The target is TNF receptor-associated factor 6-A-like from Hydra vulgaris.

Target sequence: MESLDAEKFGGFDVHFLQELSDDHECPICKLALRKPILTKCGHRLCLSCSEEMRKRKNGVLVCPLDNTNLKPEQTFRDKAIERAVLQLKVKCNNFLKSCQWTGELKRIDV

Starting antibody Fv, numbered sequentially along each chain: VH: QVQLQESGPGLVKPSETLSLTCAVSGHAIKKGIVVGWIRQPPGRGLEWIGSIESSGSTKTNPSLKSRATISVDTSKNQFSLKLNSVTAADTAVYYCARIIGLLILIAYWGQGTLVTVSS VL: DIQLTQSPSFLSASVGDRVTIICRASQGISDLLAWYQQKPGKAPKLLIYAASKLQSGVPSRFSGSGSGTEFTLTISSLQPEDFATYYCQQTVSEPLTFGQGTKVEIK

A model of the two together, with the target as the first chain:
Amino acid sequence: MESLDAEKFGGFDVHFLQELSDDHECPICKLALRKPILTKCGHRLCLSCSEEMRKRKNGVLVCPLDNTNLKPEQTFRDKAIERAVLQLKVKCNNFLKSCQWTGELKRIDV
Amino acid sequence: QVQLQESGPGLVKPSETLSLTCAVSGHAIKKGIVVGWIRQPPGRGLEWIGSIESSGSTKTNPSLKSRATISVDTSKNQFSLKLNSVTAADTAVYYCARIIGLLILIAYWGQGTLVTVSS
Amino acid sequence: DIQLTQSPSFLSASVGDRVTIICRASQGISDLLAWYQQKPGKAPKLLIYAASKLQSGVPSRFSGSGSGTEFTLTISSLQPEDFATYYCQQTVSEPLTFGQGTKVEIK
């Protein structure tokens, strides 16, 4: 029996119906933010991308946009941006199979 | 969704220049995008050739640095590899790949194209 | 340069078997290791990053572990679609380096 609880890496690699705003894009993976964090310096990253960056700097996240050193307490989950990204309209994940579904990103796993 | 496709001649004569293009689709090339070139001789393992950021900044495997040139043309949404003075040892499947440069991680691979170096 | 050595280079197994592949690094690399699967005639596909984290869409029968210099890729119950060659890659620094590969074939 396979589990569907595996941790996901990086942002959402899906076809958005609208051009993805820079505010919704992770500067590390260049995909739509998944589980975004907000840094004290005002930037957003995917949680998983930020965790991988910290491993390279002994637990210190170096902001990829301005080089600010960030301790874990200087980053926060950004639920407002998470909701905004999940409400963006997307096409079916498997466009090569002629799927015609479109809808909000949060519903793509249905 | 970003897709990568290699193209170029499948046969190159010894001492000539191998030239390949990687077309990027699904996204315009923008700041921070890194593409790498990796090759695989038939029945053998993987060798990283080099990477280029969309700005033109490159990193090249020291073993190939004197012969390899990697470039980007953002207006054509394409990356290129030139490898000079090839020998039979350069026969391989050549892949372009999307690299997350800050993580040294190969996220996506193209389909690959076989280049044979033969008289 | 960081050298990676995989063992075994070749492995014969049956559907349903538990398969374990080892990657050893020439120096400590923390958990900065990725695993790729390559089926014949196809490009490699990322399976695992950070030693143990599965890429989206990878079946849960795949798992990874290890830190420092020794890493394992495990397939808990081998399926027909899992017969492939597996590569590790260190994600520490350029030049990017790979293990030599482990080919998993039908017994």

All structures and outcomes here are model predictions, untested by experiment.

If VH carried I to M at position 100 and I to L at 104, would predicted binding strengthen?

Result: No, it would weaken, so the parent sequence stays. VH I100 nestles against target F9, I28 and C29, while VH I104 only grazes target R56. The variant has no reliable pose, but flexible methionine may fit that hydrophobic patch less well than branched isoleucine.

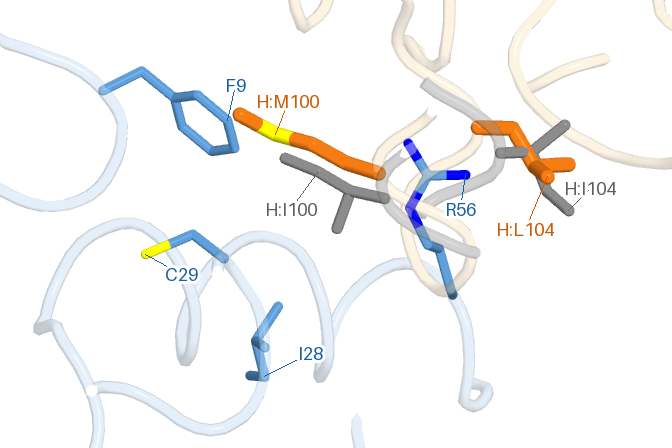
VH I to M at 100 and I to L at 104 near target F9, I28, C29 and R56, with old side chains gray, new ones orange and target residues blue. Dashes in these pictures mark polar contacts in a single prediction; the text follows the consensus of the predictions, so the two can differ.

Gain, loss or no change from VH K to R at position 30, S to T at 57 and L to G at 102, plus VL S to G at 30?

Result: A large predicted loss, with no dependable pose. In the parent, VH K30 forms a salt bridge with target E25, VH L102 rests on target I28, and neither serine makes steady contact. Arginine keeps the charge, so removing the leucine side chain is the likelier culprit.

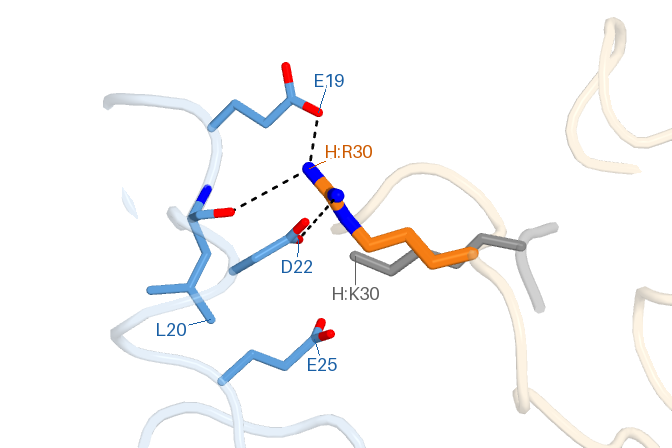
VH K to R at 30 near target E19, L20, D22 and E25.

How does a variant with VL D to Y at position 31, Y to K at 49, L to I at 54 and V to I at 92 bind?

Result: Far more weakly than the parent, the model predicts, and its position is uncertain. VL D31 pairs with target K55, and VL Y49 lies against target F9 and E52; the other two barely reach the target. Losing an acid and adding a lysine may be unfavorable near target K55.

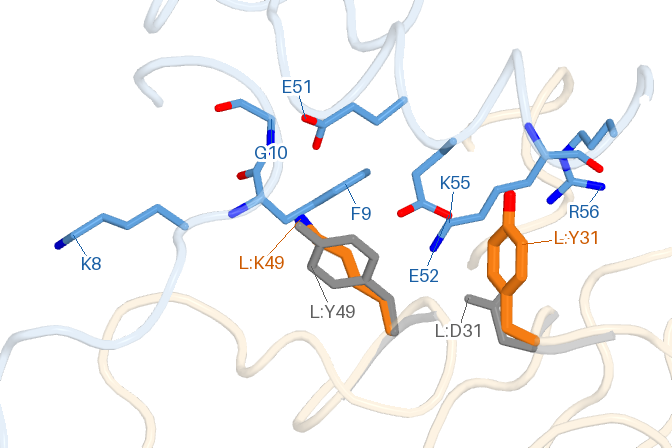
VL D to Y at 31 and Y to K at 49, overlaid on the parent pose near target F9, E52 and K55.

Is binding lost with VH G to Q at position 32 and R to D at 98?

Result: Yes, predicted binding declines sharply, leaving no trustworthy pose. VH R98 donates a hydrogen bond to the backbone of target C29, which aspartate cannot do. VH G32 skims target K30, where glutamine may lack room.

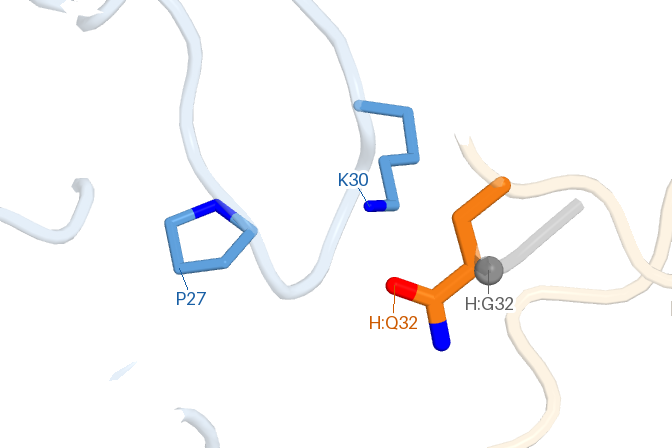
VH G to Q at 32, overlaid on the parent pose near target P27 and K30.

How does VH L to Q at position 103 with VL T to W at 91 stack up against the parent sequence?

Result: Far behind in predicted binding, with no settled pose. VH L103 touches target F9, I28, E52, M53 and R56, a partly hydrophobic site that probably suits polar glutamine poorly. Both it and VL T91 make backbone hydrogen bonds with target R56.

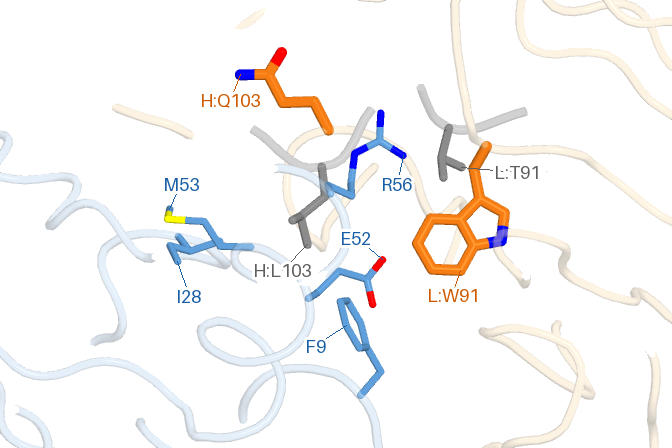
VH L to Q at 103 and VL T to W at 91 near target F9, I28, E52, M53 and R56.

If VL carried Q to T at position 55 and T to W at 91, would predicted binding strengthen?

Result: No, it would weaken, and the pose is unresolved. VL Q55 only brushes target F9. Both variants with VL W91 fall behind, suggesting that its bulky ring disturbs the bond to target R56, though it is never tested alone.

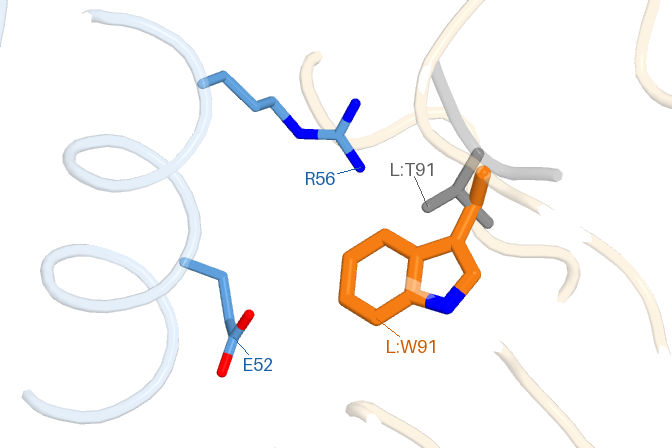
VL T to W at 91 near target E52 and R56.

Gain, loss or no change from VL Y to S at position 49 and K to D at 53?

Result: A predicted gain, and this becomes the parent sequence. VL S49 replaces tyrosine's packing on target F9 and E52 with a hydrogen bond to E52. VL K53 forms salt bridges with target E7, E51 and E52 but sits near the like-charged K55. Aspartate reverses this, pairing with K55 while lying near E52.

Elsewhere, VH Q1 and V2 gain hydrogen bonds to target D13, and Q1 another to target N93. VL D31 loses its bridge to K55, and VH I100 its contact with C29. Neither mutation can be credited alone.

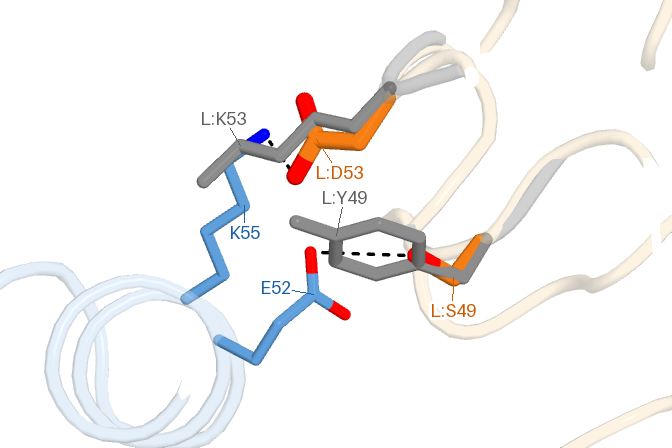
VL Y to S at 49 and K to D at 53 near target E52 and K55, with the old binder overlaid on the new pose.

How does a variant with VH I to G at position 104 and VL L to F at 32 bind?

Result: Much more weakly than the parent in the model, with no credible pose. VL L32 leans on target R56, which VH I104 scarcely meets. Glycine may loosen CDR-H3, and phenylalanine may fit poorly beside the arginine.

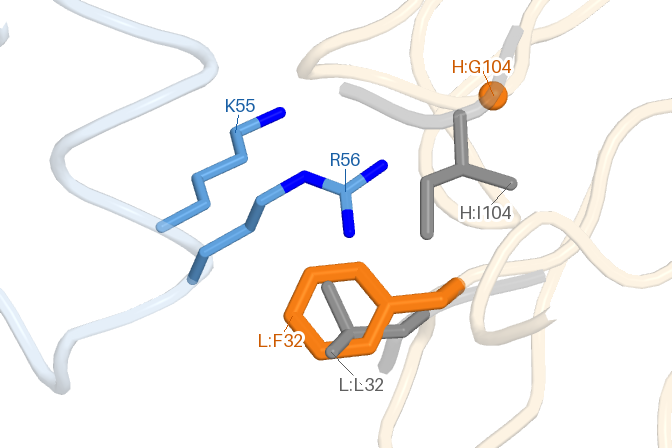
VH I to G at 104 and VL L to F at 32 near target K55 and R56.

Is binding lost with VL S to N at position 30 and L to F at 32?

Result: Yes, predicted binding drops steeply. Neither residue at VL 30 makes steady contact, while VL F32 reaches target K55 as well as R56. VL D31 regains its salt bridge and VL T91 adds a bond to R56. However, VH L102 loses its backbone bond to R56, and VH Q1 its bonds to target D13 and N93. The ring may shift the binder, though this mixed exchange does not clearly explain so large a drop.

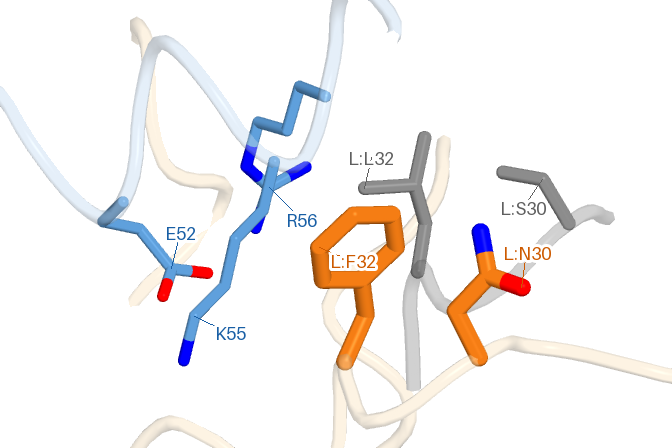
VL S to N at 30 and L to F at 32 near target E52, K55 and R56.

How does a variant with VH G to S at position 26, R to I at 98, and L to F at both 103 and 105 stack up?

Result: Far behind the parent in predicted binding, and not reliably placed. Isoleucine cannot replace the bond from VH R98 to target C29, and phenylalanine may overfill the site of VH L103 among target I28, E52 and M53. VH G26 and L105 make little or no contact in this parent.

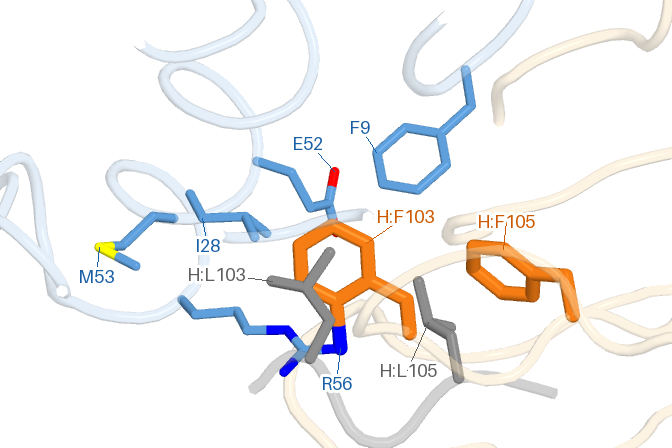
VH L to F at 103 and 105 near target F9, I28, E52, M53 and R56.

If the binder carried VH I to Q at position 33 and VL S to K at 49, would predicted binding strengthen?

Result: No, it would weaken greatly, with no clear pose. The mutations replace VH I33, which lies along target K30, and VL S49, which bonds to target E52. Lysine could in principle pair with E52, but both variants carrying it here fare badly, perhaps because target K55 is nearby.

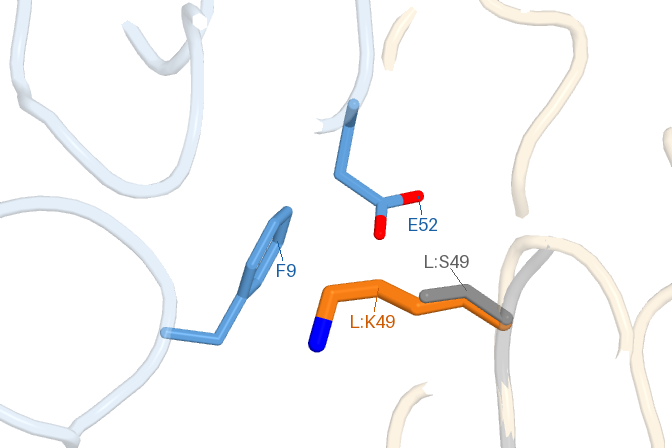
VL S to K at 49, overlaid on the parent pose near target F9 and E52.

Gain, loss or no change from VH I to L at position 104 and Y to W at 108, plus VL S to D at 52 and T to Q at 91?

Result: A predicted gain, and all four carry forward. VH W108 keeps tyrosine's hydrogen bond to target D13, and its larger ring also meets target L31. VL D52 turns a glancing contact with target K55 into a salt bridge. VL Q91 preserves the backbone bond to target R56, which VH 104 still only grazes.

VH I100 regains target C29, and VL A50 gains packing on target E52 and a backbone bond to K55, while VH Q1 loses its two hydrogen bonds. The tryptophan and aspartate plausibly drive the improvement, but neither is isolated.

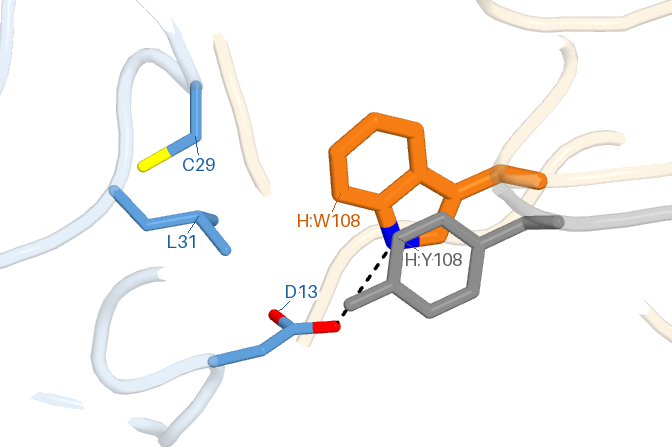
VH Y to W at 108 near target D13, C29 and L31.

How does a variant with VH L to T at position 102 and L to I at 104, plus VL L to V at 32 and A to Q at 50, bind?

Result: It is predicted to bind far more weakly than the parent, in no well-defined pose. Shorter side chains at VH 102 and VL 32 may lose touch with target I28 and R56, respectively. Glutamine may crowd the spot where small VL A50 meets target E52 and K55. VH 104 merely reverts.

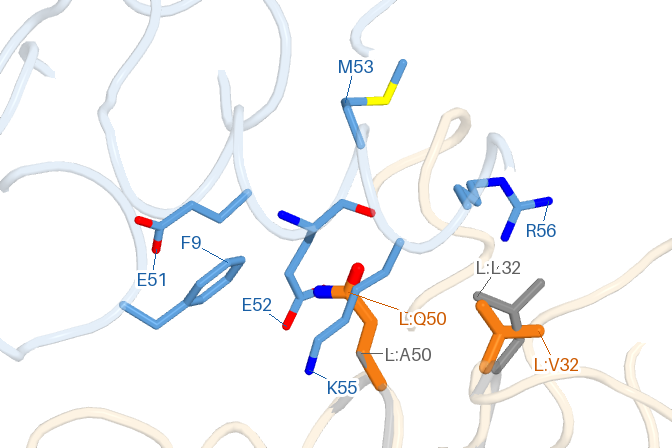
VL L to V at 32 and A to Q at 50, overlaid on the parent pose near target E52, K55 and R56.

Is binding lost with VH L to Y at position 102 and VL D to E at 53?

Result: Yes, predicted binding falls heavily, and the pose is uncertain. VH L102 touches target I28 and makes a backbone bond with R56. Variants with glycine, threonine or tyrosine here all fall far behind, hinting that leucine's shape matters. At VL 53, the longer acid might pair less well with target K55 or press closer to E52.

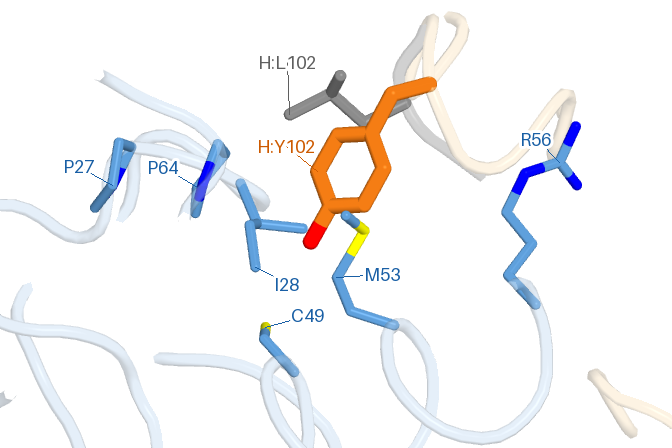
VH L to Y at 102, overlaid on the parent pose near target I28, M53, R56 and P64.

How does VH K to R at position 30 with VL D to E at 31 stack up against the parent sequence?

Result: Ahead in predicted binding, so both are kept. VH R30 retains the salt bridge to target E25, despite approaching the like-charged target K30. Longer VL E31 settles against target K55, which aspartate only brushes. That added reach may explain the gain, which also suggests that arginine was not the main problem in the second trial.

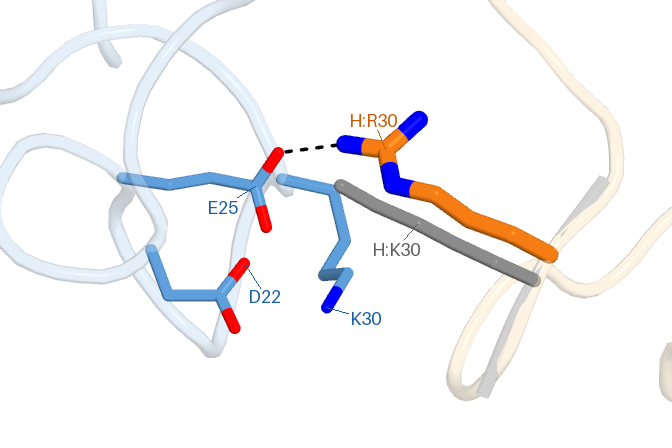
VH K to R at 30 near target D22, E25 and K30.

This variant is the best overall, with a confidently modelled interface and predicted binding far stronger than the starting design's.

Final sequence: VH: QVQLQESGPGLVKPSETLSLTCAVSGHAIRKGIVVGWIRQPPGRGLEWIGSIESSGSTKTNPSLKSRATISVDTSKNQFSLKLNSVTAADTAVYYCARIIGLLLLIAWWGQGTLVTVSS VL: DIQLTQSPSFLSASVGDRVTIICRASQGISELLAWYQQKPGKAPKLLISAADDLQSGVPSRFSGSGSGTEFTLTISSLQPEDFATYYCQQQVSEPLTFGQGTKVEIK

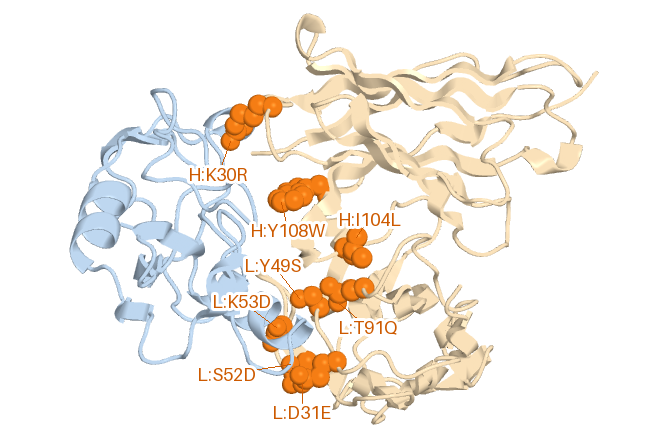
The final complex, with the target pale blue, the binder pale orange and side chains that differ from the start as orange spheres.

What do the predictions favor against this target?

They favor aliphatic CDR-H3 residues, VH I100, L102, L103 and L105, over target F9, I28, C29 and M53. Around these, VH R98 bonds to the C29 backbone, a basic residue at VH 30 pairs with target E25, VH I33 meets target K30, and VH W108 spans target D13 and L31. On VL, they favor acids at 31, 52 and 53 around target K55, small S49 and A50 beside target E52, and L32 and Q91 at target R56.

The changes to avoid appear to be shrinking, enlarging or adding polarity to VH 102 and 103, replacing VH R98, and placing lysine at VL 49 or large rings at VL 32 and 91. Every trial combines mutations, so these preferences for individual positions remain inferences.